# Substitutions in a minibinder against the methyltransferase RsmD

The target is 16S rRNA (guanine(966)-N(2))-methyltransferase RsmD, from the Terrabacteria group.

Target sequence: MRVIAGEAKGKPLVPAKDGGTRSATDRIRETLFAILDPRLEGARVLDLFAGAGTLGIEALSRGASDAVFVERGARALAALAHNLERTGLGPRATLSRADVLSFLAKASGPFDLVLCDPPFADTAVLTATLAHPGLRGVLASDALVVVRIHKKHRPALPAGARVVREREVGEETLMFLEYDAA

Starting binder sequence: EKDYELEIKFDENGKIKEAKKYDGDKGKEKTISAKDIEILNSARSKDPELFEAAFEEIINEEDDQ

A model of the two together, with the target as the first chain:
Amino acid sequence: MRVIAGEAKGKPLVPAKDGGTRSATDRIRETLFAILDPRLEGARVLDLFAGAGTLGIEALSRGASDAVFVERGARALAALAHNLERTGLGPRATLSRADVLSFLAKASGPFDLVLCDPPFADTAVLTATLAHPGLRGVLASDALVVVRIHKKHRPALPAGARVVREREVGEETLMFLEYDAA
Amino acid sequence: EKDYELEIKFDENGKIKEAKKYDGDKGKEKTISAKDIEILNSARSKDPELFEAAFEEIINEEDDQ
Repeated sequence: MRVIAGEAKGKPLVPAKDGGTRSATDRIRETLFAILDPRLEGARVLDLFAGAGTLGIEALSRGASDAVFVERGARALAALAHNLERTGLGPRATLSRADVLSFLAKASGPFDLVLCDPPFADTAVLTATLAHPGLRGVLASDALVVVRIHKKHRPALPAGARVVREREVGEETLMFLEYDAA
Repeated sequence: EKDYELEIKFDENGKIKEAKKYDGDKGKEKTISAKDIEILNSARSKDPELFEAAFEEIINEEDDQ
């Protein structure tokens, strides 16, 4: 797996060791970042469920100003730290070892782009994350929240969140959400 | 054994510059010592497994009086 485009194009990325969850394929990452491209330059990014950081790293490589990566697993965090060193993107990154819901309870923003890529089997955590007041509280006024799901496991959306775009890629769906102002 | 939260930032050369450990249950914050930062950087530059081991050792270090 490699960074697809931008400052770190072609740099290799190691996967999270002992990962039960597959990283997004090259096709999914290409599709996602083609859609995101107009928003990336200068954006502040929050990568929830970061894993080895492949999504947030791609955003940084393509011009995001900084990214916060949230990951609770030590093996995934180690892979993420290694990937940041190899790409040279560490200076624009903050790693947070935390449970996502705990992180959101005390997080401060604003973020322009939130990447939400939980393990596919955990629909309850995804639903709780999207409904968490801390998520809404860290969003910039024009923020975009991106969710990657299996097409059969659509989450319930909280009041005030709306789907502004969807893109199916094989058995997966990329959902793009905006939240109403408070 | 305990779940600790950790925040890590990097310098312009990609080395760990600062790390803070949070015990959310107790509201405690501890800045990781420069010595431990050096251990993490040394382990990280060698391979991810050494980093994981050093990371777990430092995170699970207790605050004794």

Every structure here is computed, and every effect on binding is a model's judgment of that predicted interface, not a measurement.

1. Changing the binder from E to D at position 5 and I to F at position 8 probably makes no difference to predicted binding, so the starting design remains the running best. Both positions lie in the binder's first strand. The shorter D5 keeps the contact with target A98 and the salt bridge to target K106. F8, like I8, rests on target L95 and pairs with it through backbone hydrogen bonding, which needs no particular side chain.

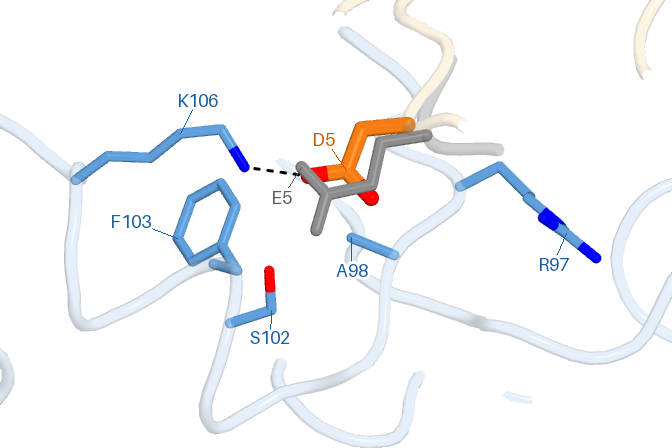
E to D at position 5, with the old side chain in gray, the new one in orange and target residues, including A98, S102 and K106, in blue. The close-ups each come from a single predicted structure, whose polar contacts are dashed; a bond that most other predictions lack is treated as absent in the text.

2. With E to V at positions 5 and 12 and R to W at position 44 installed, the design is predicted to be an equivalent binder, and none of these is kept. V5 still touches target A98 and K106, and W44 in the first helix covers target A81, H82 and E85, but the salt bridges to K106 and E85 are gone. In a binder loop, V12 settles against target P91. Added nonpolar contact may offset the lost charge pairs.

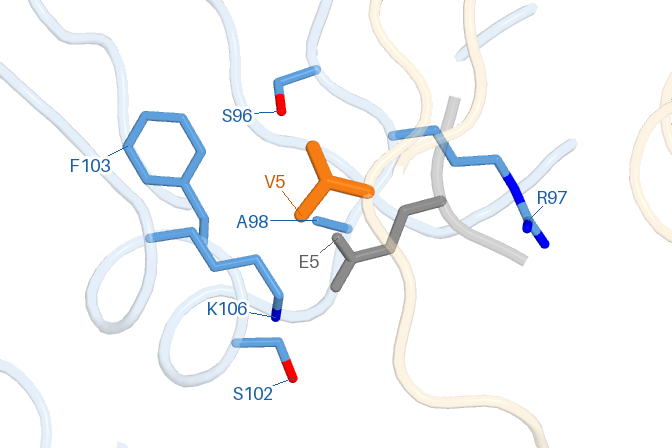
E to V at position 5, near target A98, S102 and K106.

3. With E to R at position 7, F to I at position 51 and E to R at position 56 in place, the binder outperforms the running best in the model and replaces it. R7 gives up the strand's side-chain contact at that position with target T94. In the second helix, the smaller I51 keeps target A78 but leaves A81, while R56 finds no lasting partner. The binder shifts, bringing its E5 into a hydrogen bond with target S96 and its E12 against target P91. The gain may come from this new seating, and no single substitution can claim it.

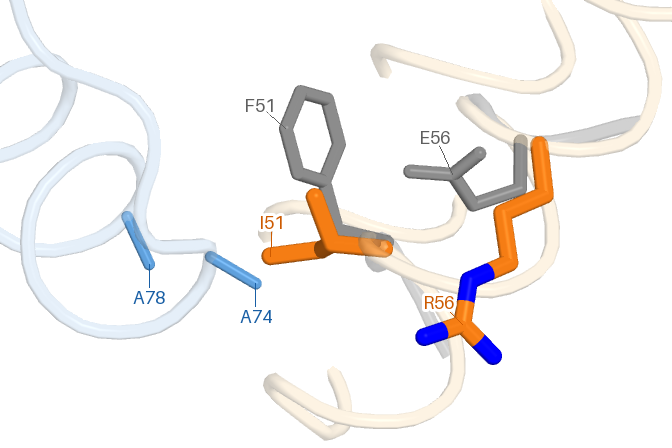
F to I at position 51 and E to R at position 56, near target A74 and A78, with the old binder laid onto the new pose.

4. Should the binder carry P to S at position 48 and F to Q at position 55, its predicted affinity falls sharply. In the running best, these second-helix residues lie against the target, P48 on R75 and F55 on L77 and R97. With both made polar, the model cannot place the binder reliably. Loss of nonpolar surface is a likely cause, though either substitution could be responsible.

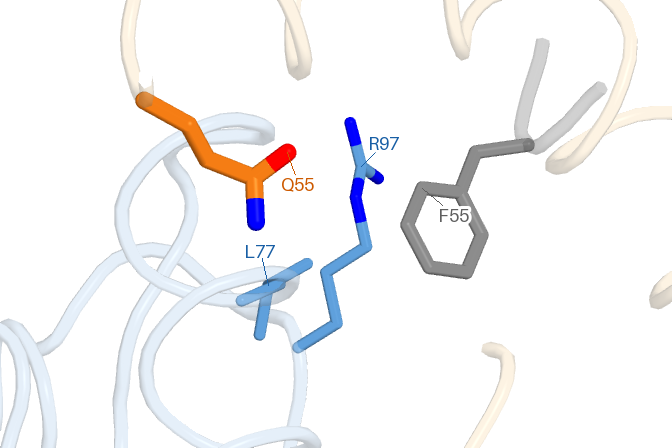
F to Q at position 55, laid onto the earlier design's pose beside target L77 and R97.

5. Substituting D to E at position 3, E to W at position 12 and E to D at position 52 is expected to impair binding severely. Beforehand, the binder's loop residue D3 hydrogen-bonds to target S102, E12 touches target P91, and E52 in the second helix meets target A74 and forms a salt bridge with target R97. Afterward, no dependable arrangement emerges. Altered reach may spoil the polar pairings, or the bulky tryptophan may fit poorly.

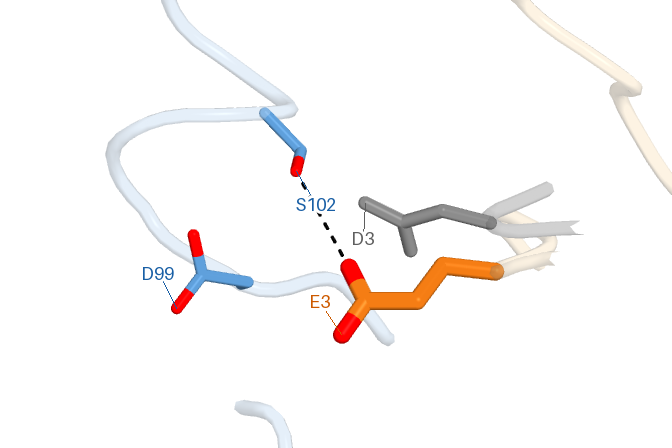
D to E at position 3, near target D99 and S102.

6. With Y to I at position 4 and R to E at position 7 installed, the design is modelled as a superior binder and becomes the running best. I4 makes a backbone hydrogen bond to target R97, which Y4 only grazes, and the restored E7 lies on target T94 again. The binder shifts, its E5 leaving target S96 for S102 and K106 and its K9 regaining target T94. The pair seems to seat the first strand more fully along the target's own strand.

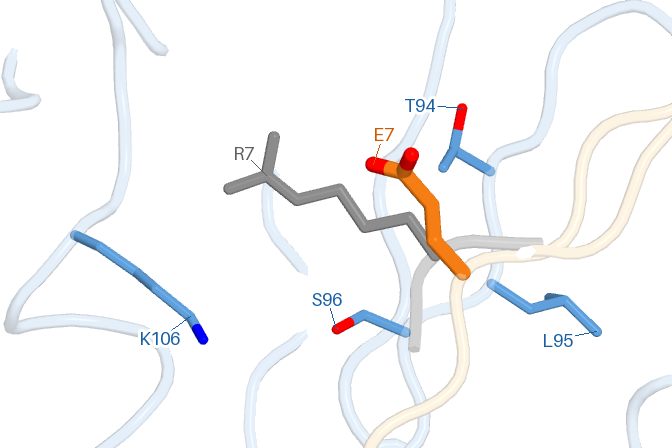
R to E at position 7, near target T94, L95, S96 and K106.

7. With E to D at position 12 and E to R at position 52 in place, the binder is predicted to underperform the running best by a wide margin. Position 12 only brushes target P91 either way. R52 still lies against target A74 and R75, but it puts a positive charge beside R75, where E52 makes a salt bridge. Turning attraction into repulsion is the likelier explanation.

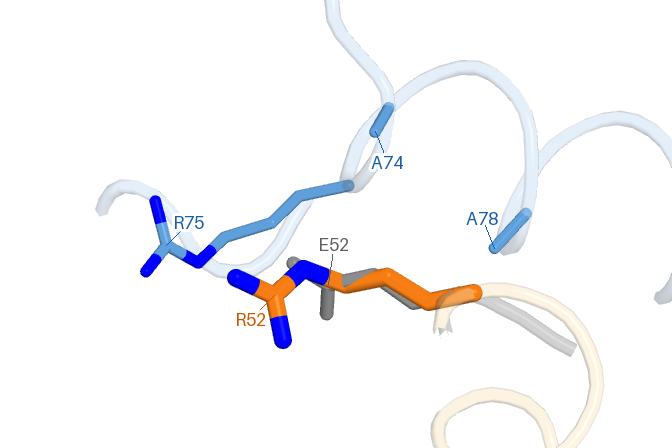
E to R at position 52, near target A74, R75 and A78.

8. Should the binder carry R to L at position 44 and F to L at position 55, its computed affinity rises greatly, and this design takes over as the running best. L44 gives up the salt bridge to target E85 and a hydrogen bond to target A81, yet still touches both and keeps a backbone hydrogen bond to target H82. L55 holds target L77 and A78 without extending to A81 as F55 does. Leucine favors helices and plausibly suits this alanine-rich face of the target helix, though the share of each substitution is unknown.

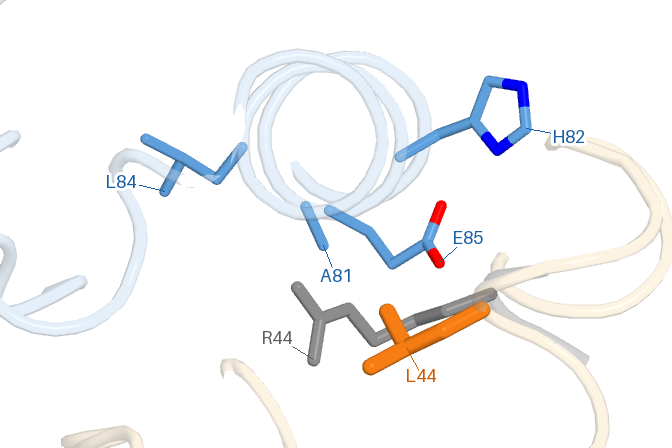
R to L at position 44, near target A81, H82, L84 and E85.

9. Changing I to Y at position 8 and F to T at position 10 probably impairs binding, with a large predicted loss. Y8 preserves the strand pairing and side-chain contact with target L95. F10 nestles among target L84, G90 and L95, which the small, polar T10 scarcely reaches. The binder shifts, and its L44 leaves target A81. Since design 1 tolerates a ring at position 8, suspicion falls mainly on position 10.

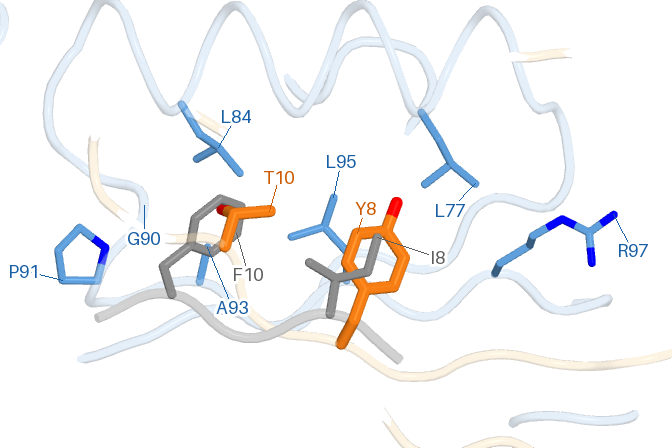
F to T at position 10 and I to Y at position 8, near target L77, L84, G90 and L95.

10. With I to F at position 4, E to P at position 7 and S to R at position 45 installed, the design is expected to prove a far inferior binder. F4 keeps the backbone hydrogen bond to target R97, and position 45 stays at the fringe of the interface. P7 loses the contact with target T94, and binder E5 loses its hydrogen bond to target S102. Proline lacks an amide hydrogen and restricts the backbone, so it may distort the strand between binder L6 and I8, which both pair with the target.

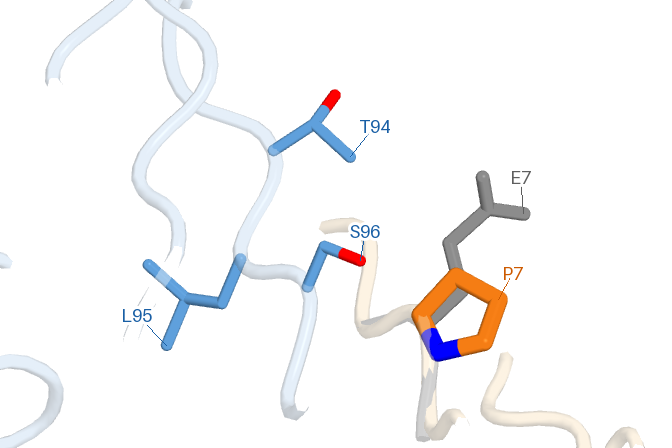
E to P at position 7, near target T94, L95 and S96.

11. With L to S at position 6, F to S at position 10 and K to S at position 46 in place, the binder falls far below the running best in the prediction and has no trustworthy position on the target. In the running best, L6 pairs with and leans on target R97, F10 contacts target L84, G90 and L95, and K46 merely skims target H82. Serine can still make backbone hydrogen bonds, so the loss suggests that the strand needs its hydrophobic side chains too.

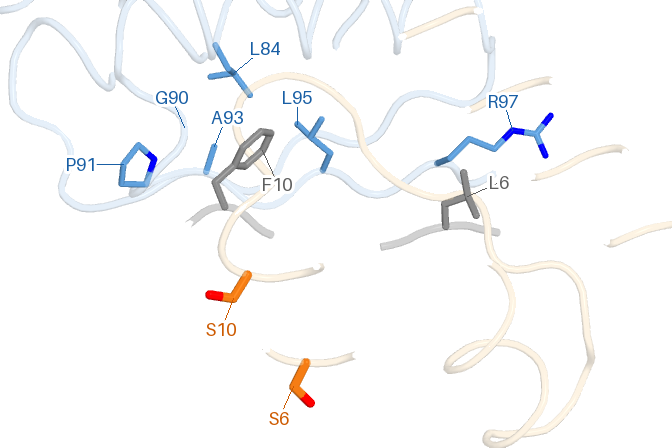
F to S at position 10 and L to S at position 6, laid onto the earlier design's pose beside target L84, G90, L95 and R97.

12. Should the binder carry E to V at position 7, F to Y at position 10 and L to Y at position 55, its modelled affinity drops steeply. V7 largely loses target T94. Y10 keeps the neighbors of F10, and Y55 adds target A81 to L77 and A78. Elsewhere, the side chain of binder L6 leaves target R97, and binder L44 loses its hydrogen bond to target H82. These changes do not readily explain so large a loss; hydroxyl groups in nonpolar surroundings may contribute.

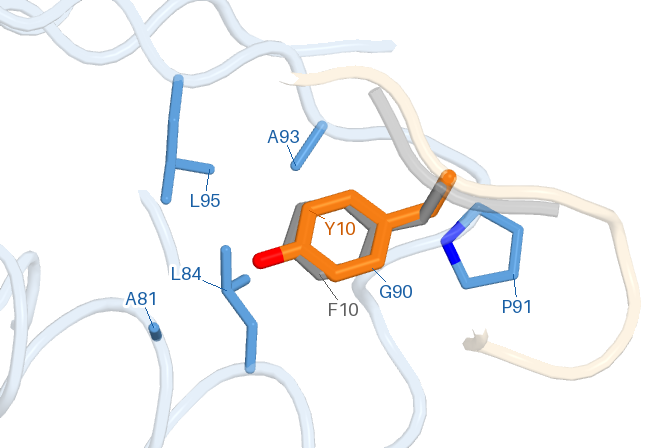
F to Y at position 10, near target A81, L84, G90 and L95.

13. Substituting S to D at position 45, I to F at position 51 and L to F at position 55 is predicted to impair binding heavily. D45 brings a negative charge close to target E85, which S45 hardly meets. F51 trades target H82 for A81, and F55 trades target A78 for A74 and R97, while the side chains of binder L6 and I59 come away from R97. Charge repulsion, bulkier rings that alter the helix's seating, or both could account for the result.

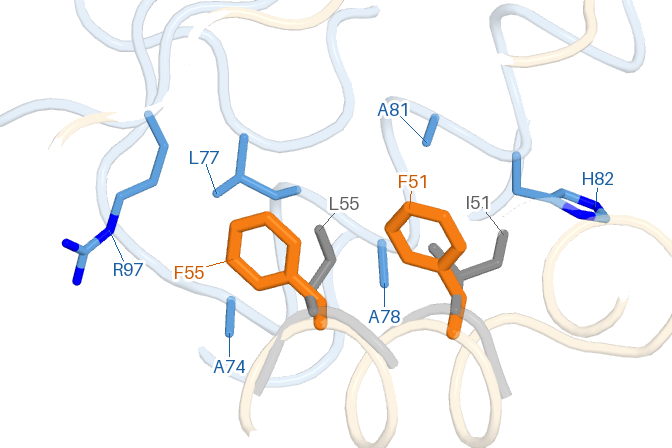
L to F at position 55 and I to F at position 51, near target A74, L77, A78, A81, H82 and R97.

14. With I to V at position 51 and E to K at position 52 installed, the design is computed to be an inferior binder. The shorter V51 keeps target A78 but no longer reaches H82. K52 lies along target A74, R75 and A78 without the salt bridge that E52 makes to R75. The loss is milder than in design 7, but it again suggests a preference for an acid at position 52.

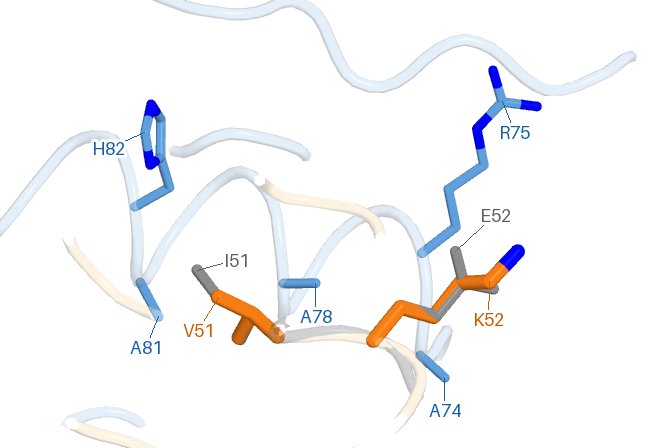
E to K at position 52 and I to V at position 51, near target A74, R75, A78 and H82.

15. With I to V at position 4, F to K at position 10 and E to V at position 52 in place, the binder is expected to trail the running best badly, and the model cannot settle on a complex. I4 meets target R97 through its backbone, which valine could also do. The others look costlier: K10 would bring a charge to target L84 and L95 in place of a ring, and V52 cannot form the salt bridge to target R75.

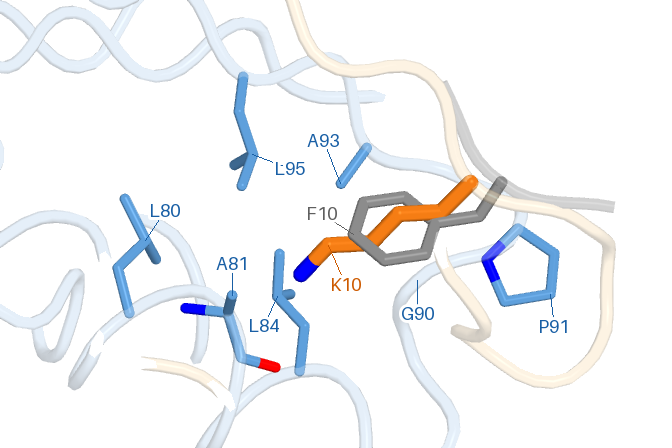
F to K at position 10, laid onto the earlier design's pose beside target L84, G90 and L95.

16. Should the binder carry F to V at position 10 and K to Q at position 46, its predicted affinity falls a long way. V10 touches target G90 but loses L84 and L95, while Q46 gives up only a glancing contact with target H82. The binder shifts, and its L44 and P48 lose contacts on the target helix. Valine is nonpolar, so position 10 appears to need size as well as hydrophobicity.

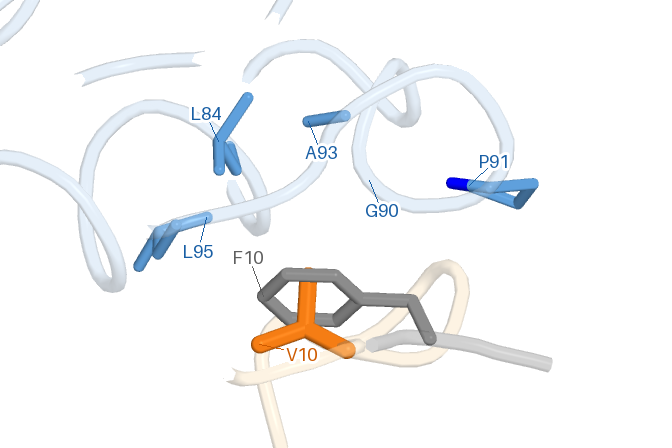
F to V at position 10, near target L84, G90, P91 and L95.

Design 8 is the best overall, with a confidently modelled interface and far better predicted binding than the starting design. It carries Y to I at position 4, R to L at position 44, F to I at position 51, F to L at position 55 and E to R at position 56.

Final binder sequence: EKDIELEIKFDENGKIKEAKKYDGDKGKEKTISAKDIEILNSALSKDPELIEAALREIINEEDDQ

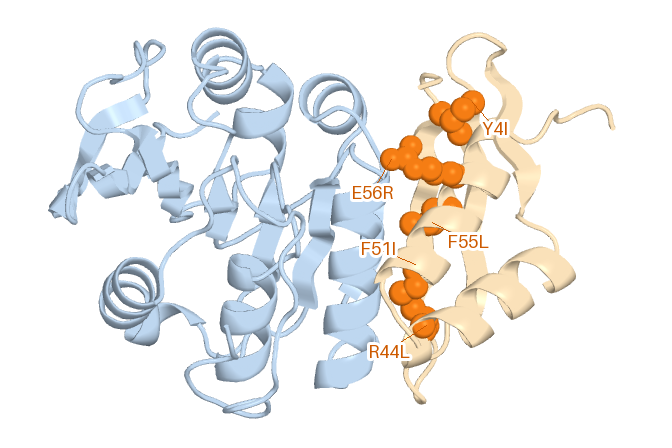
The whole final complex, with the target in pale blue, the binder in pale orange and the side chains that differ from the start as orange spheres.

The predictions favor a binder that lays a strand along target T94 to R97 and sets its helices against target A74 to E85. In the strand, binder L6 and I8 supply backbone pairing and hydrophobic contact, E7 rests on target T94, and E5 reaches target S102 and K106, though positions 5 and 8 tolerate some variety. The most consistent signal is for phenylalanine at position 10, against target L84, G90 and L95. Every design that replaces it fares far worse, although each also carries other substitutions.

On the binder's helices, the predictions favor medium-sized aliphatic side chains, L44, I51 and L55, over target L77, A78 and A81, with P48 beside target H82 and glutamate at position 52 facing target R75. They disfavor designs with a positive charge at position 52, an acid at position 45 near target E85, proline within the pairing strand, serine at position 6, a polar side chain at position 55, or aromatic rings at both 51 and 55.